# Editing a minibinder against the FHA domain of PNK

The binder covered a surface made almost entirely of loops, with a cluster of basic and polar side chains at one end, an exposed leucine in the middle, and a patch of prolines around a phenylalanine at the other. This surface belonged to a PNK FHA domain-containing protein from Euacanthomorphacea, a group of spiny-rayed fishes.

Target sequence: MSGFDLVPVDGGDHVHLPPGKTVVGRGPFLGVSDKRVSRQHGLLENLNGQLRLKPIHLNPCFVQSSLSDDPRPLQKDSWHLLHHGDLFSLLPGRFIYEVVAVGREERTPRYSLPQMLCSPSPSNVEETNSPSSSPKQVC

Starting design, a helical minibinder of 88 residues: QTEEEIIEELLKIEDTDEAAELFEKSKLSLKGKEKLAKKYIKDGIDNRALYVLWKIFQQIKESSKEYKEYAESLEAEMMKIIKKSLKQ

Predicted structure:
């Protein structure tokens, strides 16, 4: 029931992450054609409602606290926890995605996958993965 | 195949998956990695410069205390490359 969307900061289509492991990189899933990005760049895993990222290529993945902060490279083959509002990227300053928690407050069998058209504010400092019950829209 | 020939081949490869595969298999010496990183930096191939510098950093961080200053300079160089990439 708990899930995550990847929201491109450039305003492209939101990408829903299935449960379990998803390879991210160059290819149709993210619509990335840049040859500087590996076809197997990173591994995202939704494990019991916690999303984590492992860089799996020599080219690193990056994280940053906000768009105005410098990106920081992640260590290959190490898992990094991603919370609602966190940003990761496949190149410094390019292919930046905001992690958006969806349906987290509904752990019962009831359907709860809301459609998110705009990125929520990246505000992950004070909370665990926030439910998306009233995100502030940024369009 | 000499290290110089491997480095020149790496510089010609456009696809980062192919370049990373050759780099990993080549097992370049520390001096070979340093030369490769300098060439990537000179040519503006920042994404590959970063991972070569990271490999050098990993190799030397298990070294004696005398390499600590070198490791710190590598971290600074990696951050400089990241910031340069943002301005482009």
């Amino acid at each position: 029931m708990s899930g995550f969307d990847l929201v491109p900061v450039d305003g492209g289509d939101h990408v829903h992450l299935p449960p379990g492991k998803t390879v991210v990189g160059r290819g149709p899933f993210l619509g990335v054609s840049d040859k500087r990005v590996s076809r197997q760049h990173g591994l995202l895993e939704n494990l019991n409602g916690q999303l984590r990222l492992k860089p799996i290529h020599l080219n690193p993945c990056f994280v940053q606290s906000s768009l105005s902060d410098d990106p920081r490279p992640l260590q290959k083959d190490s898992w990094h926890l991603l919370h609602h509002g966190d940003l990761f990227s496949l190149l410094p300053g390019r292919f930046i995605y905001e992690v958006v928690a969806v349906g987290r407050e509904e752990r019962t069998p009831r359907y709860s996958l809301p459609q998110m058209l705009c990125s929520p504010s990246p505000s992950n400092v004070e909370e665990t993965n926030s439910p998306s019950s009233s995100p502030k829209q940024v369009c | 195949q000499t290290e110089e020939e491997i480095i020149e081949e790496l510089l010609k490869i456009e696809d980062t998956d192919e370049a990373a595969e050759l780099f990993e298999k080549s097992k370049l010496s520390l001096k070979g990695k340093e030369k490769l990183a300098k060439k990537y930096i000179k040519d503006g191939i920042d994404n590959r410069a970063l991972y070569v510098l990271w490999k050098i950093f990993q190799q030397i961080k298990e070294s004696s205390k005398e390499y600590k200053e070198y490791a710190e300079s590598l971290e600074a160089e990696m951050m400089k490359i990241i910031k340069k990439s943002l301005k482009q």

All structures and changes in binding described here were computed, not measured.

At the start, the binder's D15 and D17 formed salt bridges with the target's R26 and R39, while its T16 lay along the target loop from K35 to S38. Binder residues A20, F23, E24 and Y51 gathered around the target's L58, and helix 5 crossed the proline patch. Each step edited the best design so far, called the template.

## Step 1: V52I and I56L

V52 and I56, in the binder's helix 4, had no lasting contact with the target. With both edits, predicted affinity was higher, and this design became the template. Neither new side chain reached the target, but the binder's nearby W54 now rested against target P73 and L74. The pair may have adjusted packing within the binder so that the tryptophan was better placed.

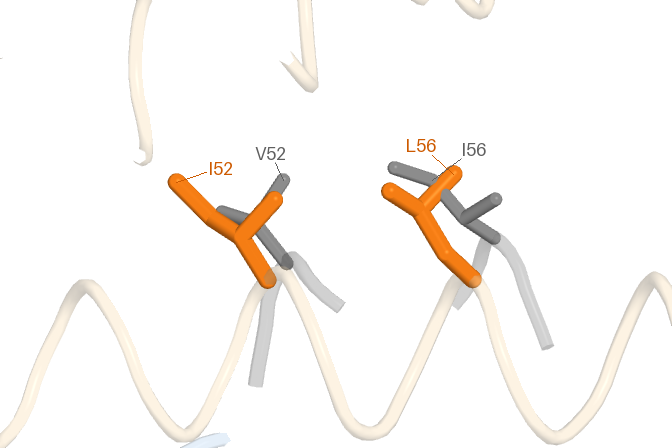
V52I and I56L, with old side chains in gray and new ones in orange; target residues, blue in other close-ups, are too distant to be drawn. Here and below, any dashes link polar atoms that lie close in one sampled model; the description keeps to bonds found in a majority of the models.

## Step 2: E14S and M78Y

The binder's loop residue E14 formed a salt bridge with target K35, while M78 in helix 5 only grazed target P73. The edited design was predicted to bind much more weakly and was set aside. S14 hardly reached K35, and Y78 found no stable partner. Losing a charge pair at this basic loop plausibly contributed, although the bulky tyrosine could also have been responsible.

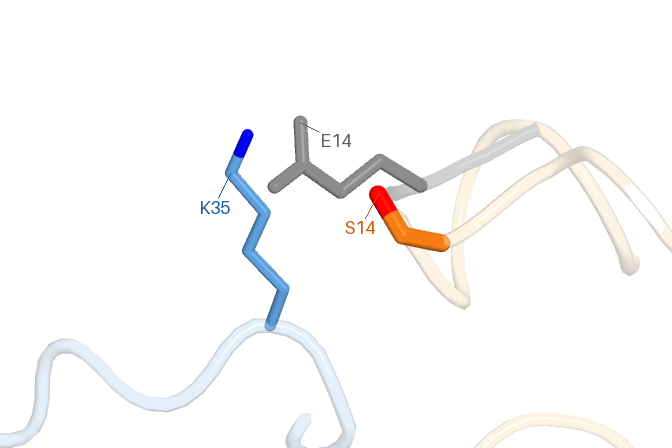
E14S beside the target's K35.

## Step 3: N47H and I82D

N47 in helix 4 hydrogen-bonded to the target's N59 and R36 backbone, and I82 in helix 5 lay against the target's P71 and P92. Predicted affinity was far lower, so the template stayed. H47 touched R36 and N59 without those hydrogen bonds, and D82 kept only P92. A carboxylate among prolines probably sheds water with little in return, though the effects of the two edits could not be separated.

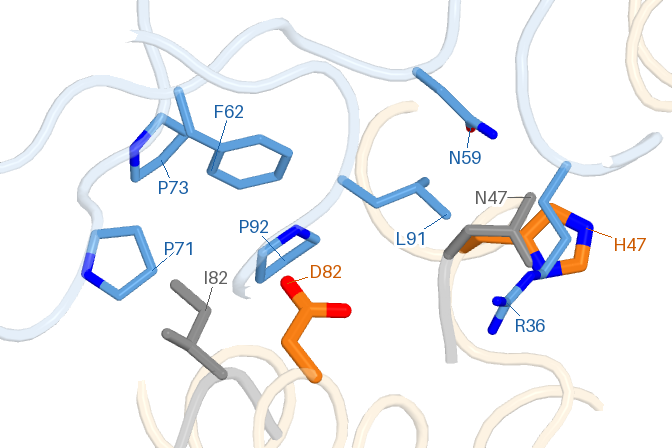
N47H and I82D, with target residues including R36, N59, P71 and P92.

## Step 4: T16N and L50M

T16 in helix 2 fitted along target residues K35 to S38, with a backbone hydrogen bond to K35 and a further bond to N59. L50 in helix 4 touched the target's F62 and P92. This pair gave much lower predicted affinity and was dropped. N16 engaged only R36, and M50 only F62. A looser fit at either site could account for the loss.

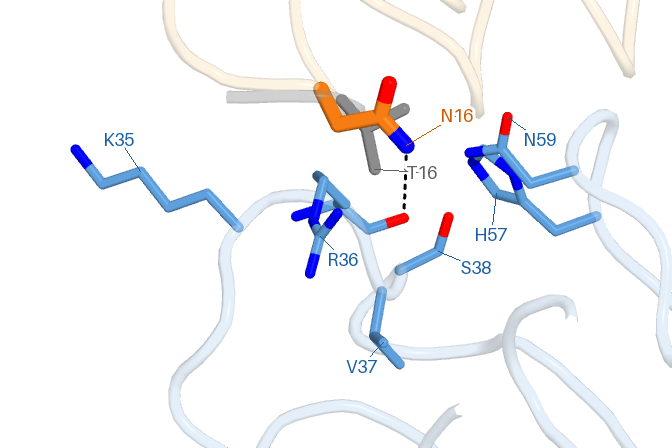
T16N against target residues K35 to S38, H57 and N59.

## Step 5: T16N and S85K

The same replacement of the loop-hugging T16 came with an edit of S85, which sat in helix 5 against target P92. Predicted affinity was about unchanged, and the template was kept. N16 now hydrogen-bonded to the backbone of target K35, while K85 lay near the like-charged target R36. Asparagine could therefore be tolerated at position 16, which cast suspicion on L50M in step 4 without isolating it.

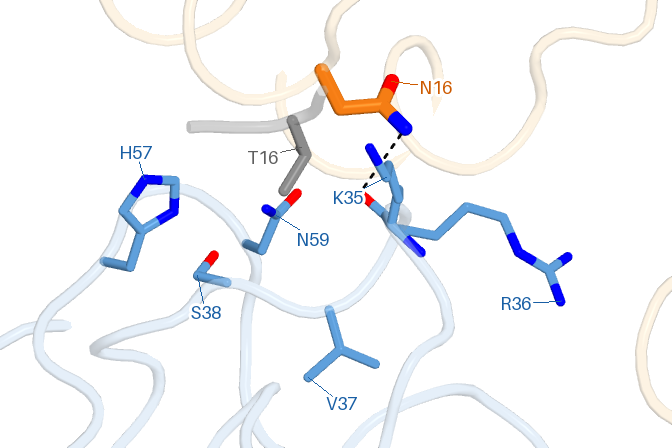
T16N, with the target's K35 to S38 loop and N59.

## Step 6: N47P and I82V

These edits replaced N47, the hydrogen-bonding partner of target R36 and N59, and shortened I82, which touched target P71 and P92. The result was predicted to bind far more weakly and was discarded. P47 leaned on the target's R36 and L91, and V82 no longer reached P71. Proline cannot donate a hydrogen bond and valine covers less surface, so both edits may have been costly.

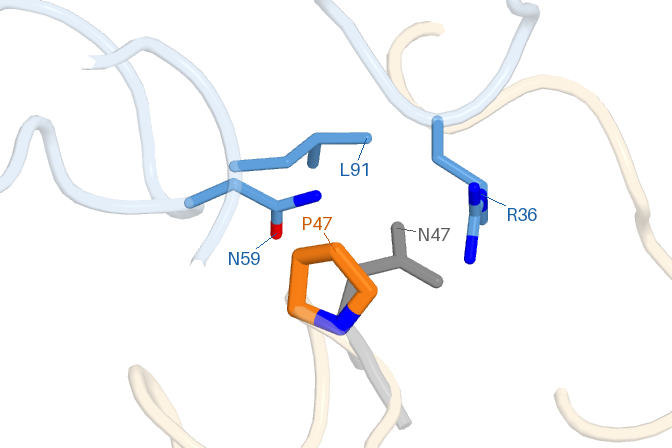
N47P near the target's R36, N59 and L91.

## Step 7: N47K and E72K

Lysines replaced N47, beside target R36 and N59, and the binder's E72, a helix 5 residue outside the interface. The template remained, as predicted affinity was much lower. K47 touched target P92 but brought its positive charge close to R36, and K72 stayed clear of the target. Repulsion and lost hydrogen bonding at position 47 offered the likeliest explanation.

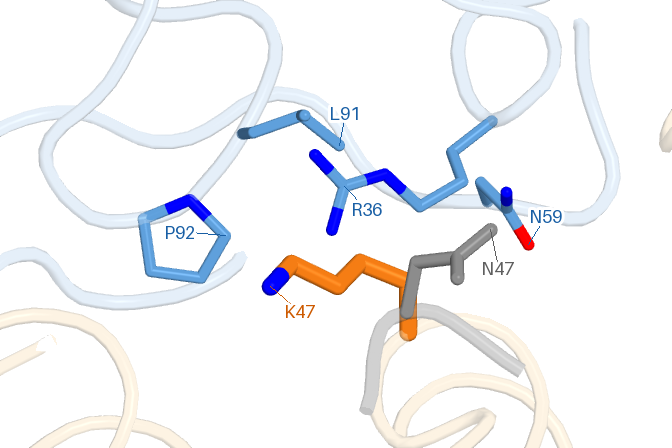
N47K among the target's R36, N59, L91 and P92.

## Step 8: E24Q and L50K

E24 in helix 2 bordered target L58, and L50 covered target F62 and P92. Together the edits left predicted affinity far lower, and neither was kept. Both new residues lacked stable target contacts, and the binder's N47 lost its bond to target N59. A charged lysine was probably a poor substitute for leucine on this nonpolar patch, though E24Q may have added to the loss.

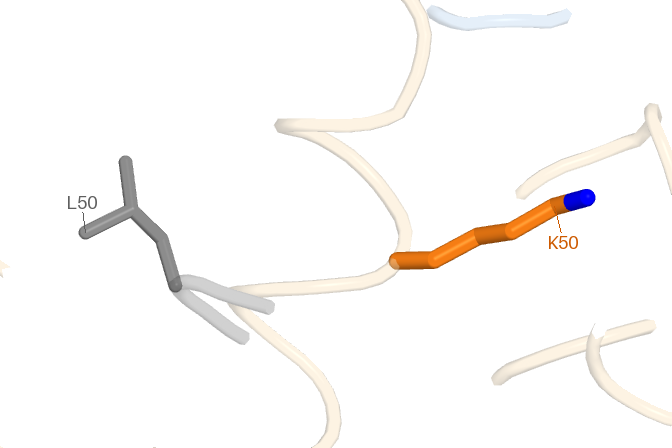
L50K, with the old binder laid onto the new pose and no target residue near enough to draw.

## Step 9: A20K and L86M

The small A20 in helix 2 sat against target L58, and L86 in helix 5 against target P71. This variant was predicted to bind much more weakly, leaving the template in place. K20 touched the target's H57 as well as L58, M86 retained P71, and the binder's N47 lost its bond to target N59. These modest shifts did not explain so large a loss.

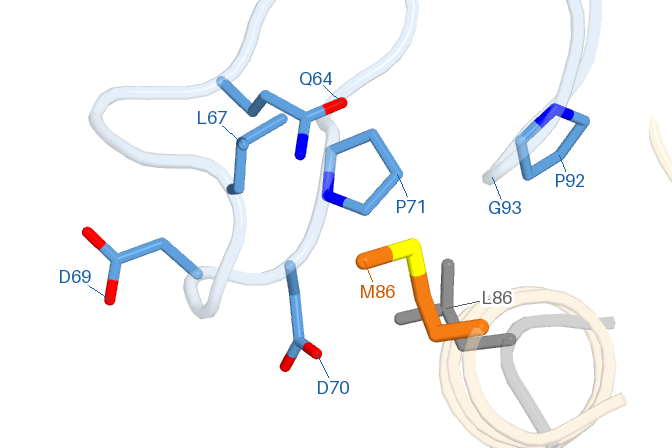
L86M, with target residues including D70, P71, P92 and G93.

## Step 10: F23I and L86I

F23 in helix 2 packed against the target's L58, and L86 against its P71. Predicted affinity was far lower with isoleucine at both positions, and the edits were dropped. I86 still met P71, whereas I23 fell short of L58. The missing aromatic ring seemed the likelier cause, since it had helped to cover that exposed leucine.

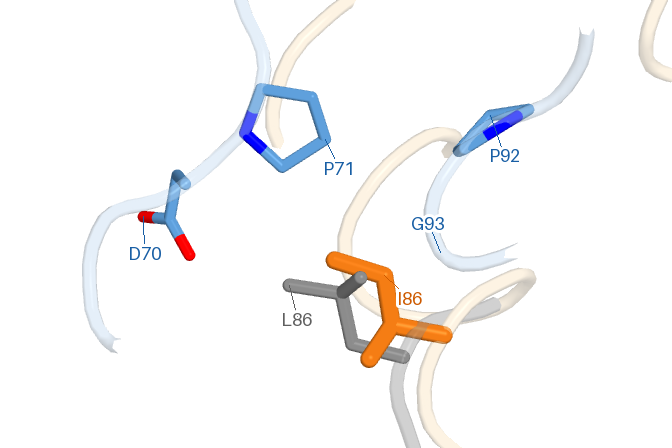
L86I beside the target's D70, P71, P92 and G93.

## Step 11: Y51W and K83Y

Y51 in helix 4 touched target L58, and K83 in helix 5 formed a salt bridge with target D70. The design was predicted to bind about as tightly as the template, which was retained. W51 spread across target H57, L58 and N59, and Y83 hydrogen-bonded to D70. Either both edits were tolerated, or broader packing offset the lost charge pair.

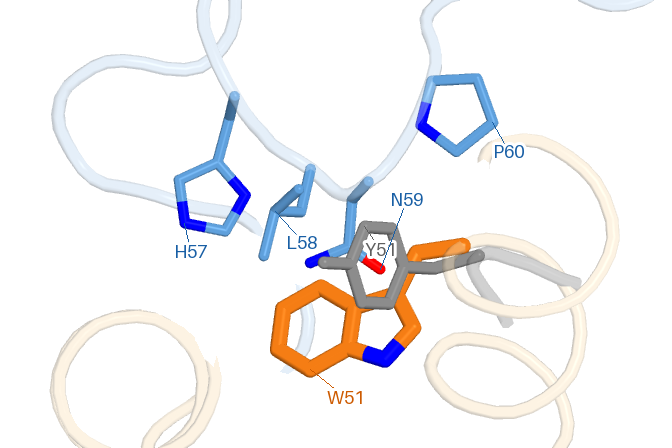
Y51W against target residues H57 to P60.

## Step 12: M79Y and S85I

In helix 5, M79 touched the target's D70 and S85 its P92. The edited binder was predicted to bind more tightly and became the template, carrying these edits along with V52I and I56L.

Y79 lay against target P73, I85 kept P92, and the binder's L86 now reached P92 too. Aromatic and branched nonpolar side chains suit proline rings, so either edit could have helped. The gain came even though binder L50 left P92 and binder N47 lost its bond to target N59, suggesting that those contacts were dispensable.

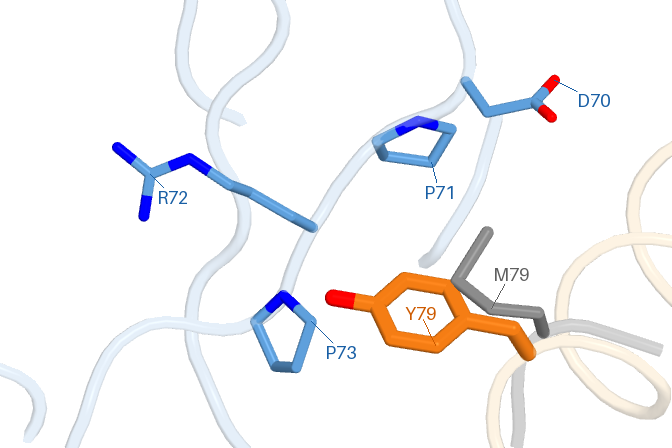
M79Y beside target residues D70 to P73.

## Step 13: D15E and K83H

The binder's loop residue D15 bridged target R26 and R39, while K83 paired with target D70. Predicted affinity was lower, and the template stood. E15 kept only R26, H83 made a hydrogen bond to D70 in place of the salt bridge, and binder E14 lost its bridge to target K35. Poorer charge pairing was the likely cause; even an acid one carbon longer may sit differently between two arginines.

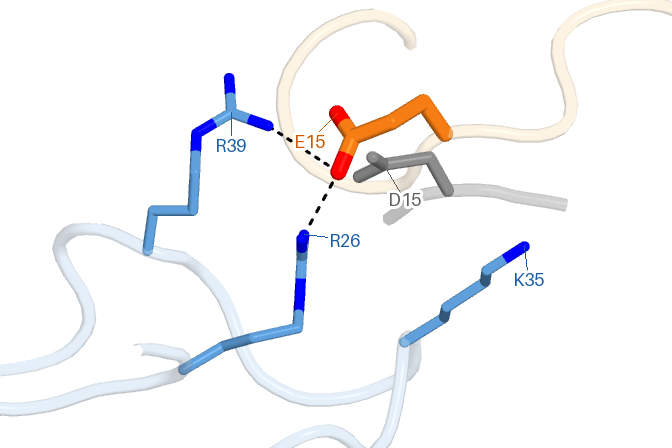
D15E with the target's R26, K35 and R39.

## Step 14: D43H and Y79M

D43 in helix 3 had no regular target partner, and Y79, here returned to methionine, rested on target P73. The variant was predicted to bind more weakly and was not kept. H43 remained outside the interface, and M79 merely brushed target D70 and P71. This supported a role for the tyrosine in step 12, although an indirect effect of D43H remained possible.

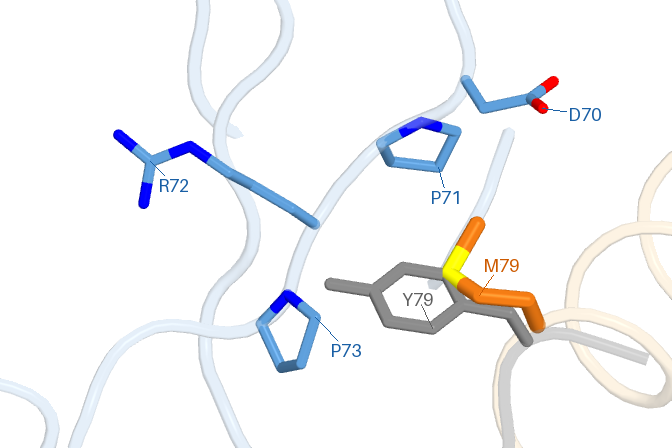
Y79M near target residues D70 to P73.

## Step 15: A20F and Y79E

A20, against target L58, became a large aromatic residue, and Y79, against target P73, became an acid. Predicted affinity was much lower, and both edits were discarded. The complex could not be modelled reliably, so no new contacts could be assigned. Crowding at L58 and loss of the ring on P73 were only possibilities.

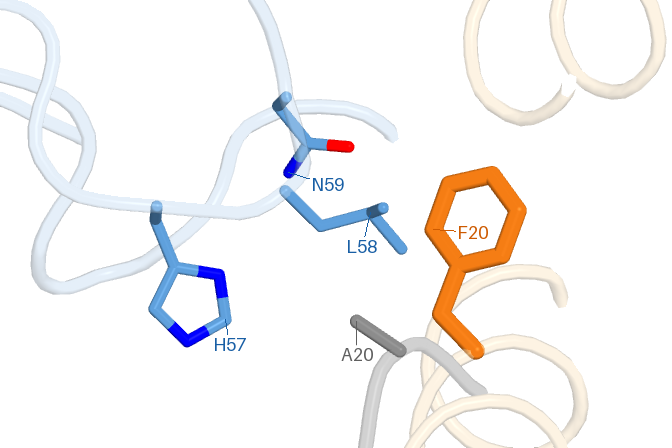
A20F with the target's H57, L58 and N59.

## Step 16: A20S and W54Y

A20 adjoined target L58, while W54 in helix 4 covered target P60, P73 and L74 and hydrogen-bonded to the L74 backbone. The design was predicted to bind far more weakly, so the template was unchanged. S20 touched target H57 and L58. Y54 kept the backbone bond and added one to target Q75, but shifted its packing from L74 to Q75. Extra hydrogen bonding apparently could not make up for a smaller ring, a polar group beside L58, or both.

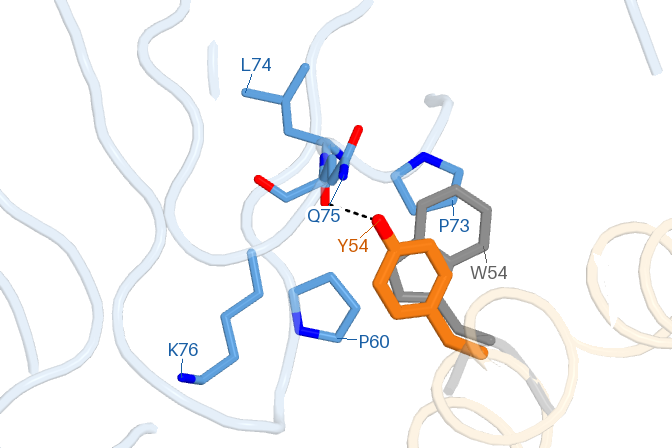
W54Y among the target's P60, P73, L74 and Q75.

## Step 17: N47S and L86I

In this template N47 only skimmed the target's R36, N59 and L91, while L86 touched its D70, P71 and P92. Predicted affinity hardly moved, and the template was kept. S47 rested on R36, and I86 held both prolines. A small polar residue seemed acceptable at the now loosely engaged position 47, and the tolerance of L86I pointed again to F23I in step 10.

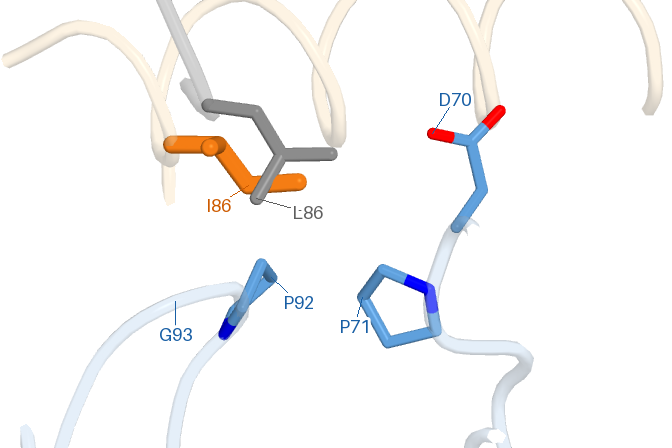
L86I with the target's D70, P71, P92 and G93.

## Step 18: I82L and K83E

I82 sat on target P71, next to the salt bridge between K83 and target D70. With both replaced, predicted affinity was far lower, and the variant was dropped. L82 only grazed target P73, E83 had no stable partner, and binder L50 lost target F62. An acid facing D70 was probably repelled, and leucine's different branching may have spoiled the neighbouring fit.

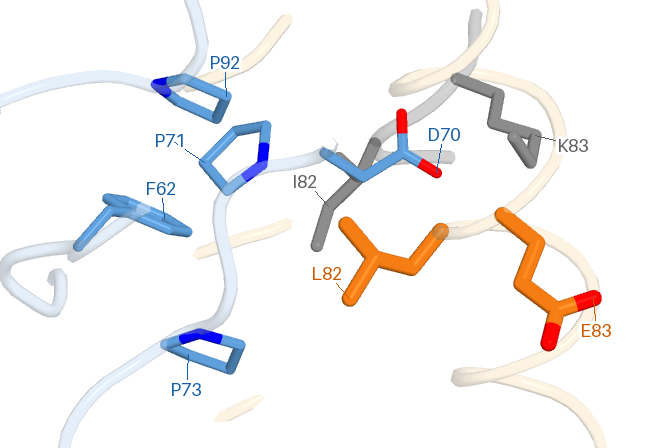
I82L and K83E, with the target's F62, D70, P71, P73 and P92.

## The design with V52I, I56L, M79Y and S85I

The best design was the template from step 12. Its interface was modelled with confidence, and it was predicted to bind much more tightly than the starting binder.

Final sequence: QTEEEIIEELLKIEDTDEAAELFEKSKLSLKGKEKLAKKYIKDGIDNRALYILWKLFQQIKESSKEYKEYAESLEAEMYKIIKKILKQ

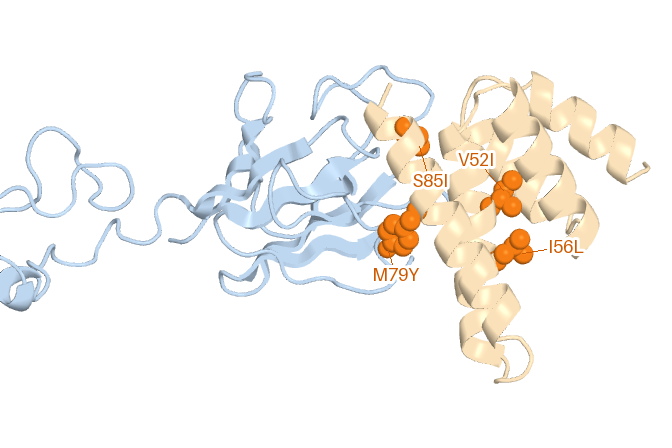
The final complex, with the target in pale blue, the binder in pale orange, and the side chains changed by V52I, I56L, M79Y and S85I as orange spheres.

## What this target wants from a binder

Because edits came in pairs, preferences at single positions remain inferences. At the target's basic end, the predictions favored binder acids E14, D15 and D17 facing K35, R26 and R39, with T16 along the loop. Asparagine at 16 was tolerated in one of two pairings. Binder position 47 accepted asparagine or serine, whereas designs with histidine, proline or lysine there fared much worse.

Around the target's L58, the predictions favored alanine at binder position 20 and aromatic rings at 23 and 51. Every design that replaced A20 had much lower predicted affinity.

Over the target's F62 and prolines, they favored a closely fitting, largely nonpolar face of binder L50, W54, Y79, I82, I85 and leucine or isoleucine at 86, with I52 and L56 behind it and K83 paired with target D70. They argued against charges at binder positions 50, 79 and 82, an acid at 83, and even conservative replacements of L50 or I82.